# Seminar: Reshaping an Antibody Fv Against a Bacillota Macro Domain-Containing Protein

The target is a macro domain-containing protein from Bacillota: MSNNKTQEERLDYLVEGFKADSDEYKEIQTPNSTEDKRRILRSLMNIRMPKELSSDVMKVQDEYLLERAAEKGVVNLSDIPVIRDGLSIWQGDITRLSVDVIVNAANSQMLGCFVPMHTCIDNCIHTFAGVQLRAECYRQMNELRMRL

The starting antibody Fv, VH then VL: VH: DVQLQESGPSLVKPSQTLSLTCSVTGDSITSDWWSWIRKFPGNRLEYMGYVDYGGGAYYNPSLKSRISITRDTSKNQYYLDLNSVTTEDTATYYCANYNLKYWGQGTLVTVSA VL: DIVLTQSPATLSVTPGNSVSLSCRASQSVDILFHWYQQKSHESPRLLIKAATVLESGIPSRFSGSGSGTDFTLSINSVETEDFGMYFCQQRSGLATTFGGGTKLEIK

Every structure and every effect on binding described here comes out of a prediction model; none of it has been measured in a laboratory.

## CDR-H3 and an acidic target residue

Round one makes a single substitution, VH N99L, with residues numbered sequentially along each chain. It is predicted to bind far worse, so the starting design remains the running best. N99 sits in CDR-H3 and rests against the target's E24. With leucine there, the model no longer places the residue with confidence. A likely reason is polarity: asparagine suits a charged glutamate, while leucine offers it only a greasy surface.

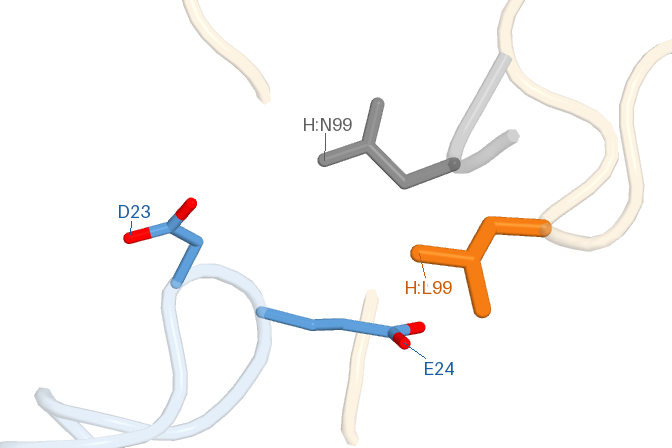
VH N99L in close-up, with the old side chain gray, the new one orange, and the target's D23 and E24 blue. Each close-up shows one of several predicted models, with close polar atoms joined by dashes; some don't hold up in repeat predictions, and the text doesn't count them.

## CDR-L1 and CDR-L3

Round two brings three VL substitutions together: H34K in CDR-L1, and S92W and T96W in CDR-L3. The trio is predicted to bind better and becomes the running best. H34 hydrogen-bonds to the target's E24 and packs on Y25; K34 forms a salt bridge with E24 instead. S92 makes only slight contact with the target, whereas W92 lies against P116 and M117. Residue 96 has no steady target contact before or after. VH W33 also gains contacts with L111 and Y138, while VL K49 gives up its salt bridge with E27. The new charge pairing and the larger aromatic surface plausibly help, but this round cannot divide the credit.

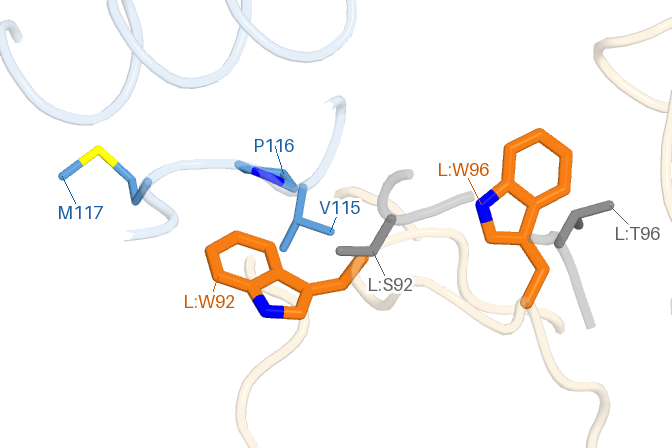
VL S92W and T96W in close-up, with the target's V115, P116 and M117.

Round three takes one of those positions alone: VL W92A. It is predicted to bind worse, and the running best keeps its tryptophan. A92 retains only faint contact with the target's V115 and P116, losing the packing on P116 and M117. Across the interface, VH W33 loses F114 and Y138, although VH D52 gains a salt bridge with R145. The simplest inference is that alanine is too small to cover this hydrophobic patch. Because the change stands alone, it ties part of the computed benefit to W92 itself.

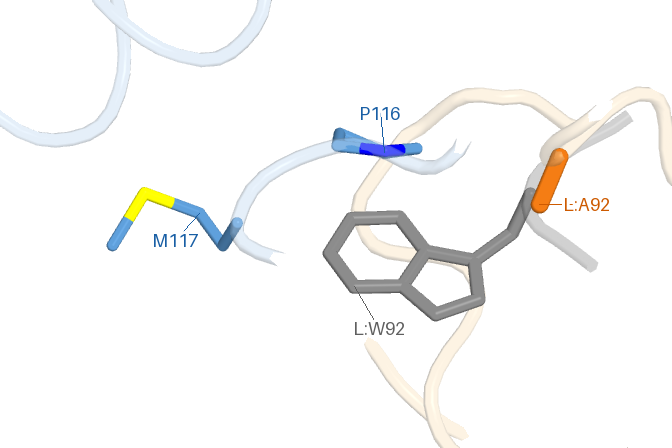
VL W92A in close-up, with the target's P116 and M117.

Round four changes the neighbouring VL R91 to isoleucine, R91I. This is predicted to be severely damaging, and the running best is unchanged. R91 packs on the target's I47 in the running best; I91 has no reliably modelled position. Isoleucine might seem a fair partner for another isoleucine, but it is shorter than arginine and carries no charge, in a region that also contains the target's E24. That may be the reason, though the contacts alone do not settle it.

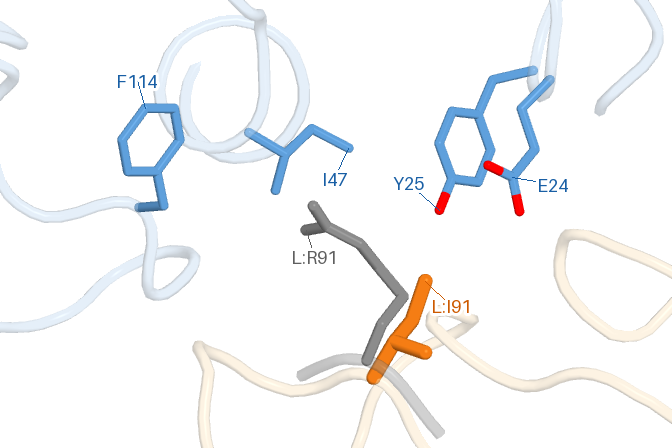
VL R91I in close-up, with the target's E24, Y25, I47 and F114.

## CDR-H2 and its light-chain partners

Round five combines VH Y53L in CDR-H2, VL V53F in CDR-L2 and VL W92F in CDR-L3. Together they are predicted to bind worse, so none is carried forward. VH L53 keeps both the packing on the target's Y138 and the backbone hydrogen bond to it. VL F53 adds I28 to its existing contact with E27. VL F92 still packs on P116 but exchanges M117 for V115, and VH W33 again loses F114 and Y138. Phenylalanine's smaller ring may cover the patch less well than tryptophan's, but the three changes cannot be separated.

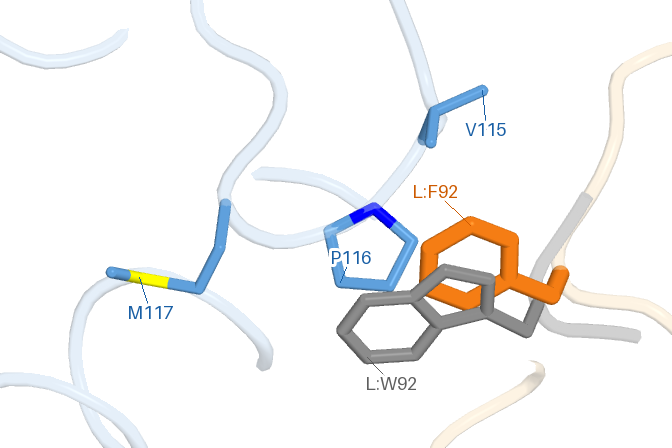
VL W92F in close-up, with the target's V115, P116 and M117.

Round six tests VH D52Y and Y58R, both in CDR-H2, with VL L94F in CDR-L3. The combination is predicted to be tolerated, with binding about the same, and the running best stays in place. VH Y52 leaves the target's Y138 for Q109 and L111. VH R58 packs on Q109, which Y58 hardly meets. VL F94 keeps V115 and adds C113 and H118, while VL W92 loses M117. Contacts are exchanged as well as added, which may be why the computed balance barely moves.

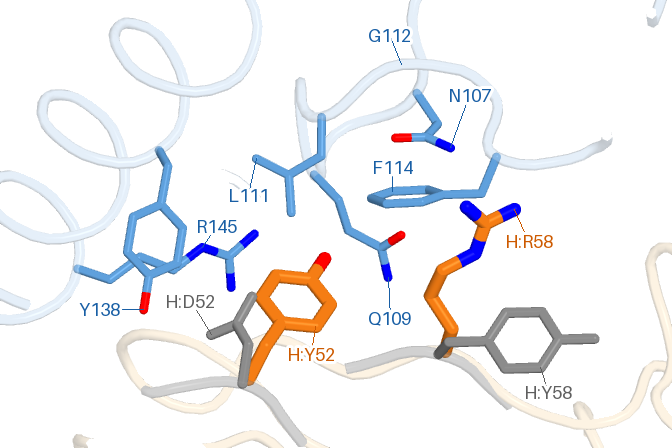
VH D52Y and Y58R in close-up, with target residues including Q109, L111, Y138 and R145.

Round seven returns to VH 53 with a single substitution, Y53S. It is predicted to be advantageous, and serine joins the running best. Y53 packs on the target's Y138 and also hydrogen-bonds to it through its backbone. S53 keeps that backbone bond and adds another hydrogen bond to Y138, giving up the ring's packing. VH Y50 now packs on Q109, though VL W92 loses M117. A small polar side chain seems to suit this spot, perhaps because it can bond to the tyrosine without needing much room.

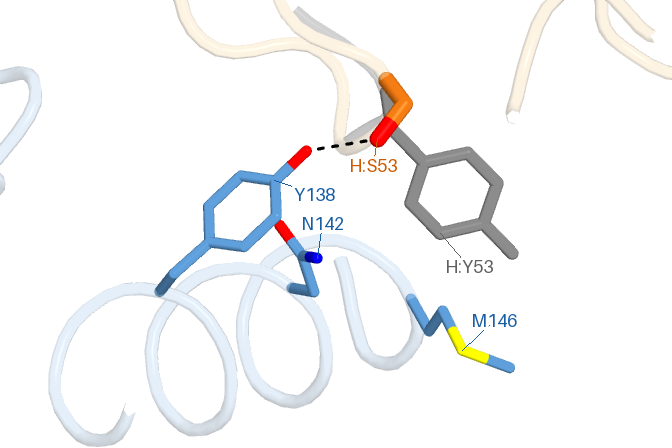
VH Y53S in close-up, with the target's Y138, N142 and M146.

Round eight groups VH G56A with two CDR-L3 substitutions, VL R91N and G93Q. The set is predicted to bind worse and is set aside. VH A56 makes the same marginal contact with the target's Q109 and R145 as glycine does. VL N91 exchanges packing on I47 for a hydrogen bond to Y25, and VL Q93 now packs on V115. Elsewhere, VH Y50 and D52 lose their contacts with Q109, and VL L32 loses I47. Asparagine is shorter than arginine and uncharged, which may contribute, but the blame cannot be assigned to one change.

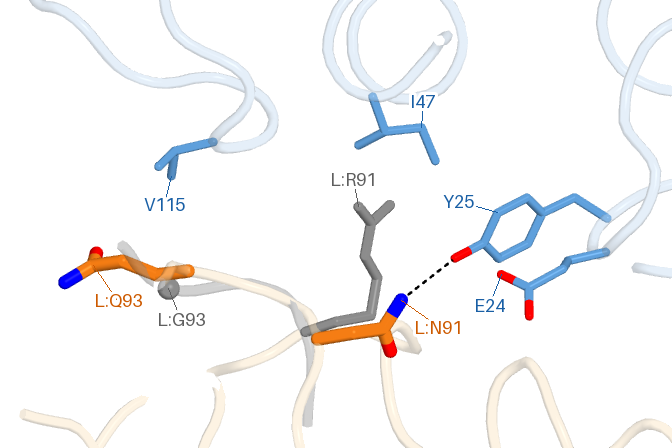
VL R91N and G93Q in close-up, with the target's E24, Y25, I47 and V115.

Round nine joins VH G54L in CDR-H2 to VL D30L and K34Y in CDR-L1. The result is predicted to be far worse, and the running best stands. Before the change, VH G54 lies only lightly against the target's Y138, N142 and R145, VL D30 has no steady contact, and VL K34 holds its salt bridge with E24. Afterwards, none of the three new residues is placed with confidence. Tyrosine cannot replace lysine's positive charge opposite E24, a plausible part of the loss, but the round does not isolate it.

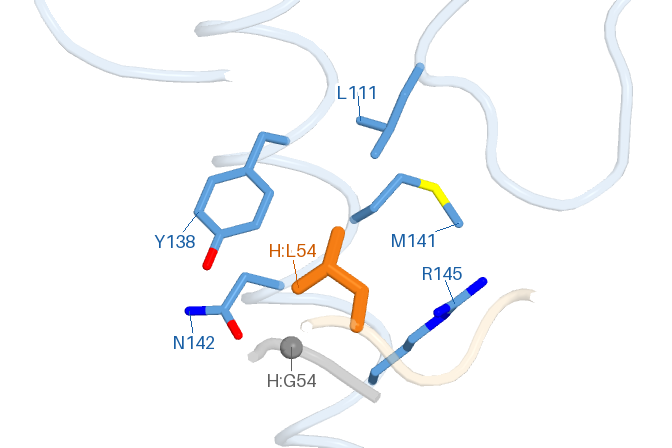
VH G54L in close-up, with target residues including Y138, N142 and R145.

Round ten makes one substitution, VH D52S. It is predicted to be neutral, and the running best retains aspartate. D52 hydrogen-bonds to the target's Q109 and packs on Y138; S52 keeps only the packing. VH Y50 also loses Q109, while VH G54 gains a backbone hydrogen bond to Y138. That gain may offset the losses, so the aspartate looks useful in the model but not essential.

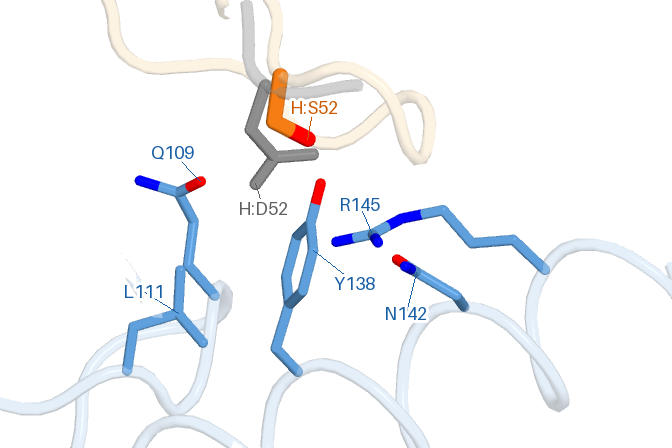
VH D52S in close-up, with target residues including Q109, L111 and Y138.

## CDR-L2 and CDR-L1

Round eleven substitutes VL A50L in CDR-L2. It is predicted to bind far worse, and the running best keeps alanine. The contacts do not explain this: L50 still packs on the target's Y25 and adds I28, while VH N99 and VL R91 gain hydrogen bonds to E24 and Y25. The only listed loss is VH D52's hydrogen bond to Q109. Leucine's extra bulk may crowd the interface, but that remains a guess.

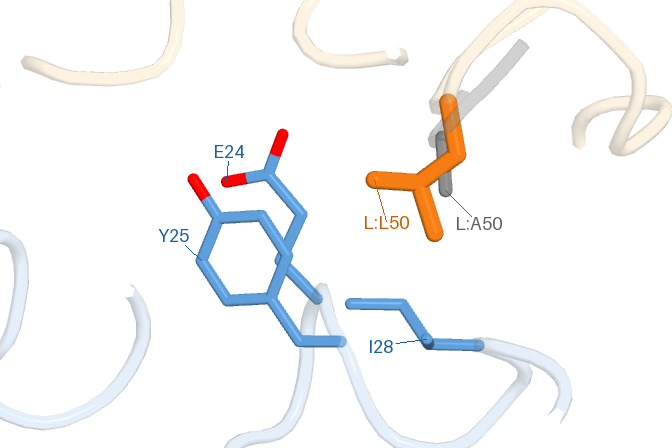
VL A50L in close-up, with the target's E24, Y25 and I28.

Round twelve substitutes VL I31W in CDR-L1. It is predicted to bind better and becomes the running best. I31 packs on the target's I28 alone; W31 reaches Y25, I28, I40, S43 and L44. VL D30 also gains a salt bridge with R39, and VL W92 recovers M117. The natural inference is that tryptophan's large aromatic surface covers more of this mostly hydrophobic area.

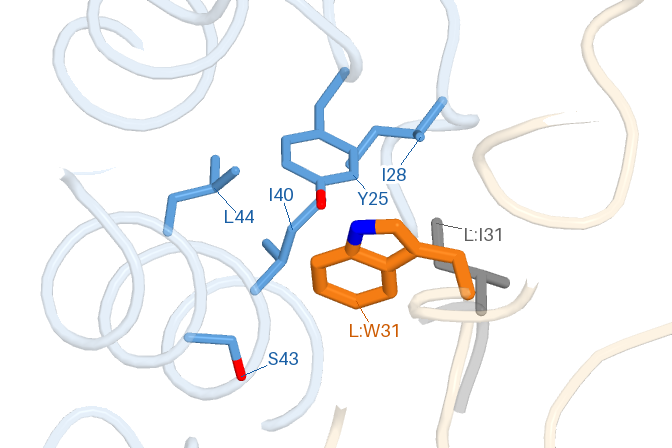
VL I31W in close-up, with the target's Y25, I28, I40, S43 and L44.

## CDR-H1 and the surrounding loops

Round thirteen combines three VH substitutions: W33I in CDR-H1, with D52Y and G56Q in CDR-H2. They are predicted to be strongly damaging together, and the running best is unchanged. W33 packs on the target's M49, P50, L111, F114 and Y138 and hydrogen-bonds to Y138; I33 keeps only M49. Y52 takes up P50, L111 and F114 while still touching Y138, and Q56 packs on Q109, Y138 and R145. Yet VH Y50 loses Q109, and VH S53 loses its backbone bond to Y138. Isoleucine lacks tryptophan's broad aromatic surface, and the new neighbours do not appear to compensate.

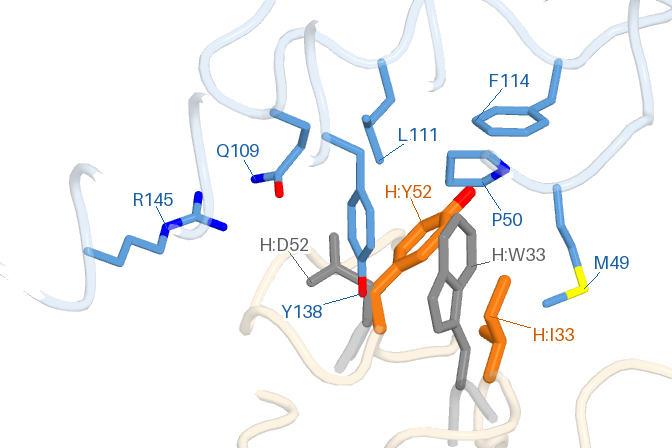
VH W33I and D52Y in close-up, with target residues including M49, P50, L111, F114 and Y138.

Round fourteen pairs VH W33Y with two VL substitutions, S28Y in CDR-L1 and L94V in CDR-L3. The group is predicted to bind far worse and is not carried forward. VH Y33, although aromatic, also keeps only the target's M49. VL Y28 gains packing and a hydrogen bond with R39, and VL V94 still packs on V115. VH Y50 and D52 lose their contacts with Q109. Tyrosine's smaller ring may not span what tryptophan covers, though the light-chain changes could also play a part.

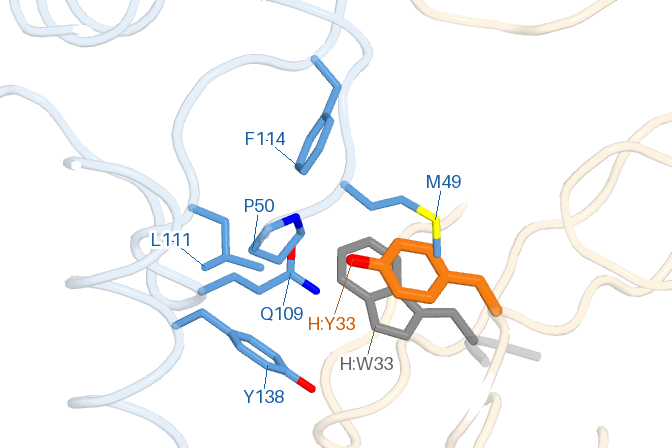
VH W33Y in close-up, with target residues including M49, P50, L111, F114 and Y138.

## The assembled interface

The overall best is therefore the design from round twelve, predicted to bind far better than the start. It carries VH Y53S and VL I31W, H34K, S92W and T96W: VH: DVQLQESGPSLVKPSQTLSLTCSVTGDSITSDWWSWIRKFPGNRLEYMGYVDSGGGAYYNPSLKSRISITRDTSKNQYYLDLNSVTTEDTATYYCANYNLKYWGQGTLVTVSA VL: DIVLTQSPATLSVTPGNSVSLSCRASQSVDWLFKWYQQKSHESPRLLIKAATVLESGIPSRFSGSGSGTDFTLSINSVETEDFGMYFCQQRWGLAWTFGGGTKLEIK

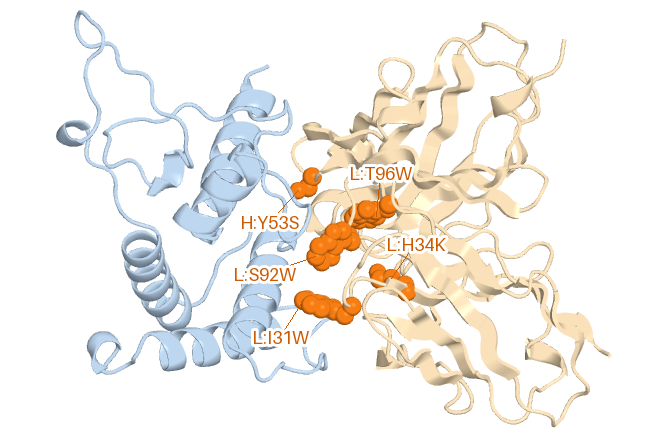
The whole final complex, with the target pale blue, the binder pale orange, and the side chains that differ from the start shown as orange spheres.

## What this target wants from a binder

The predictions favor broad aromatic side chains over the target's hydrophobic patches. VL W31 covers Y25, I28, I40, S43 and L44, and VL W92 covers P116 and M117; each has support from a substitution tested alone. VH W33 spans M49, P50, L111, F114 and Y138. Both replacements there accompany large predicted losses, but always alongside other changes.

Around the target's E24, they favor polar or positively charged side chains. Keep VH N99 rather than leucine, and VL R91 rather than isoleucine. VL K34 offers a fitting charge, although its own contribution is never isolated.

Near the target's Y138, the predictions favor a small polar residue at VH 53, where serine improves on tyrosine. VH 52 is more forgiving: serine alone is neutral, while tyrosine appears in one tolerated combination and one damaging one.

Finally, avoid assuming that more contact means better binding. VL A50 is best left small, since leucine there is predicted to be severely damaging despite its added contact. Bulk at VH G54 also deserves caution, though it is only tested in company.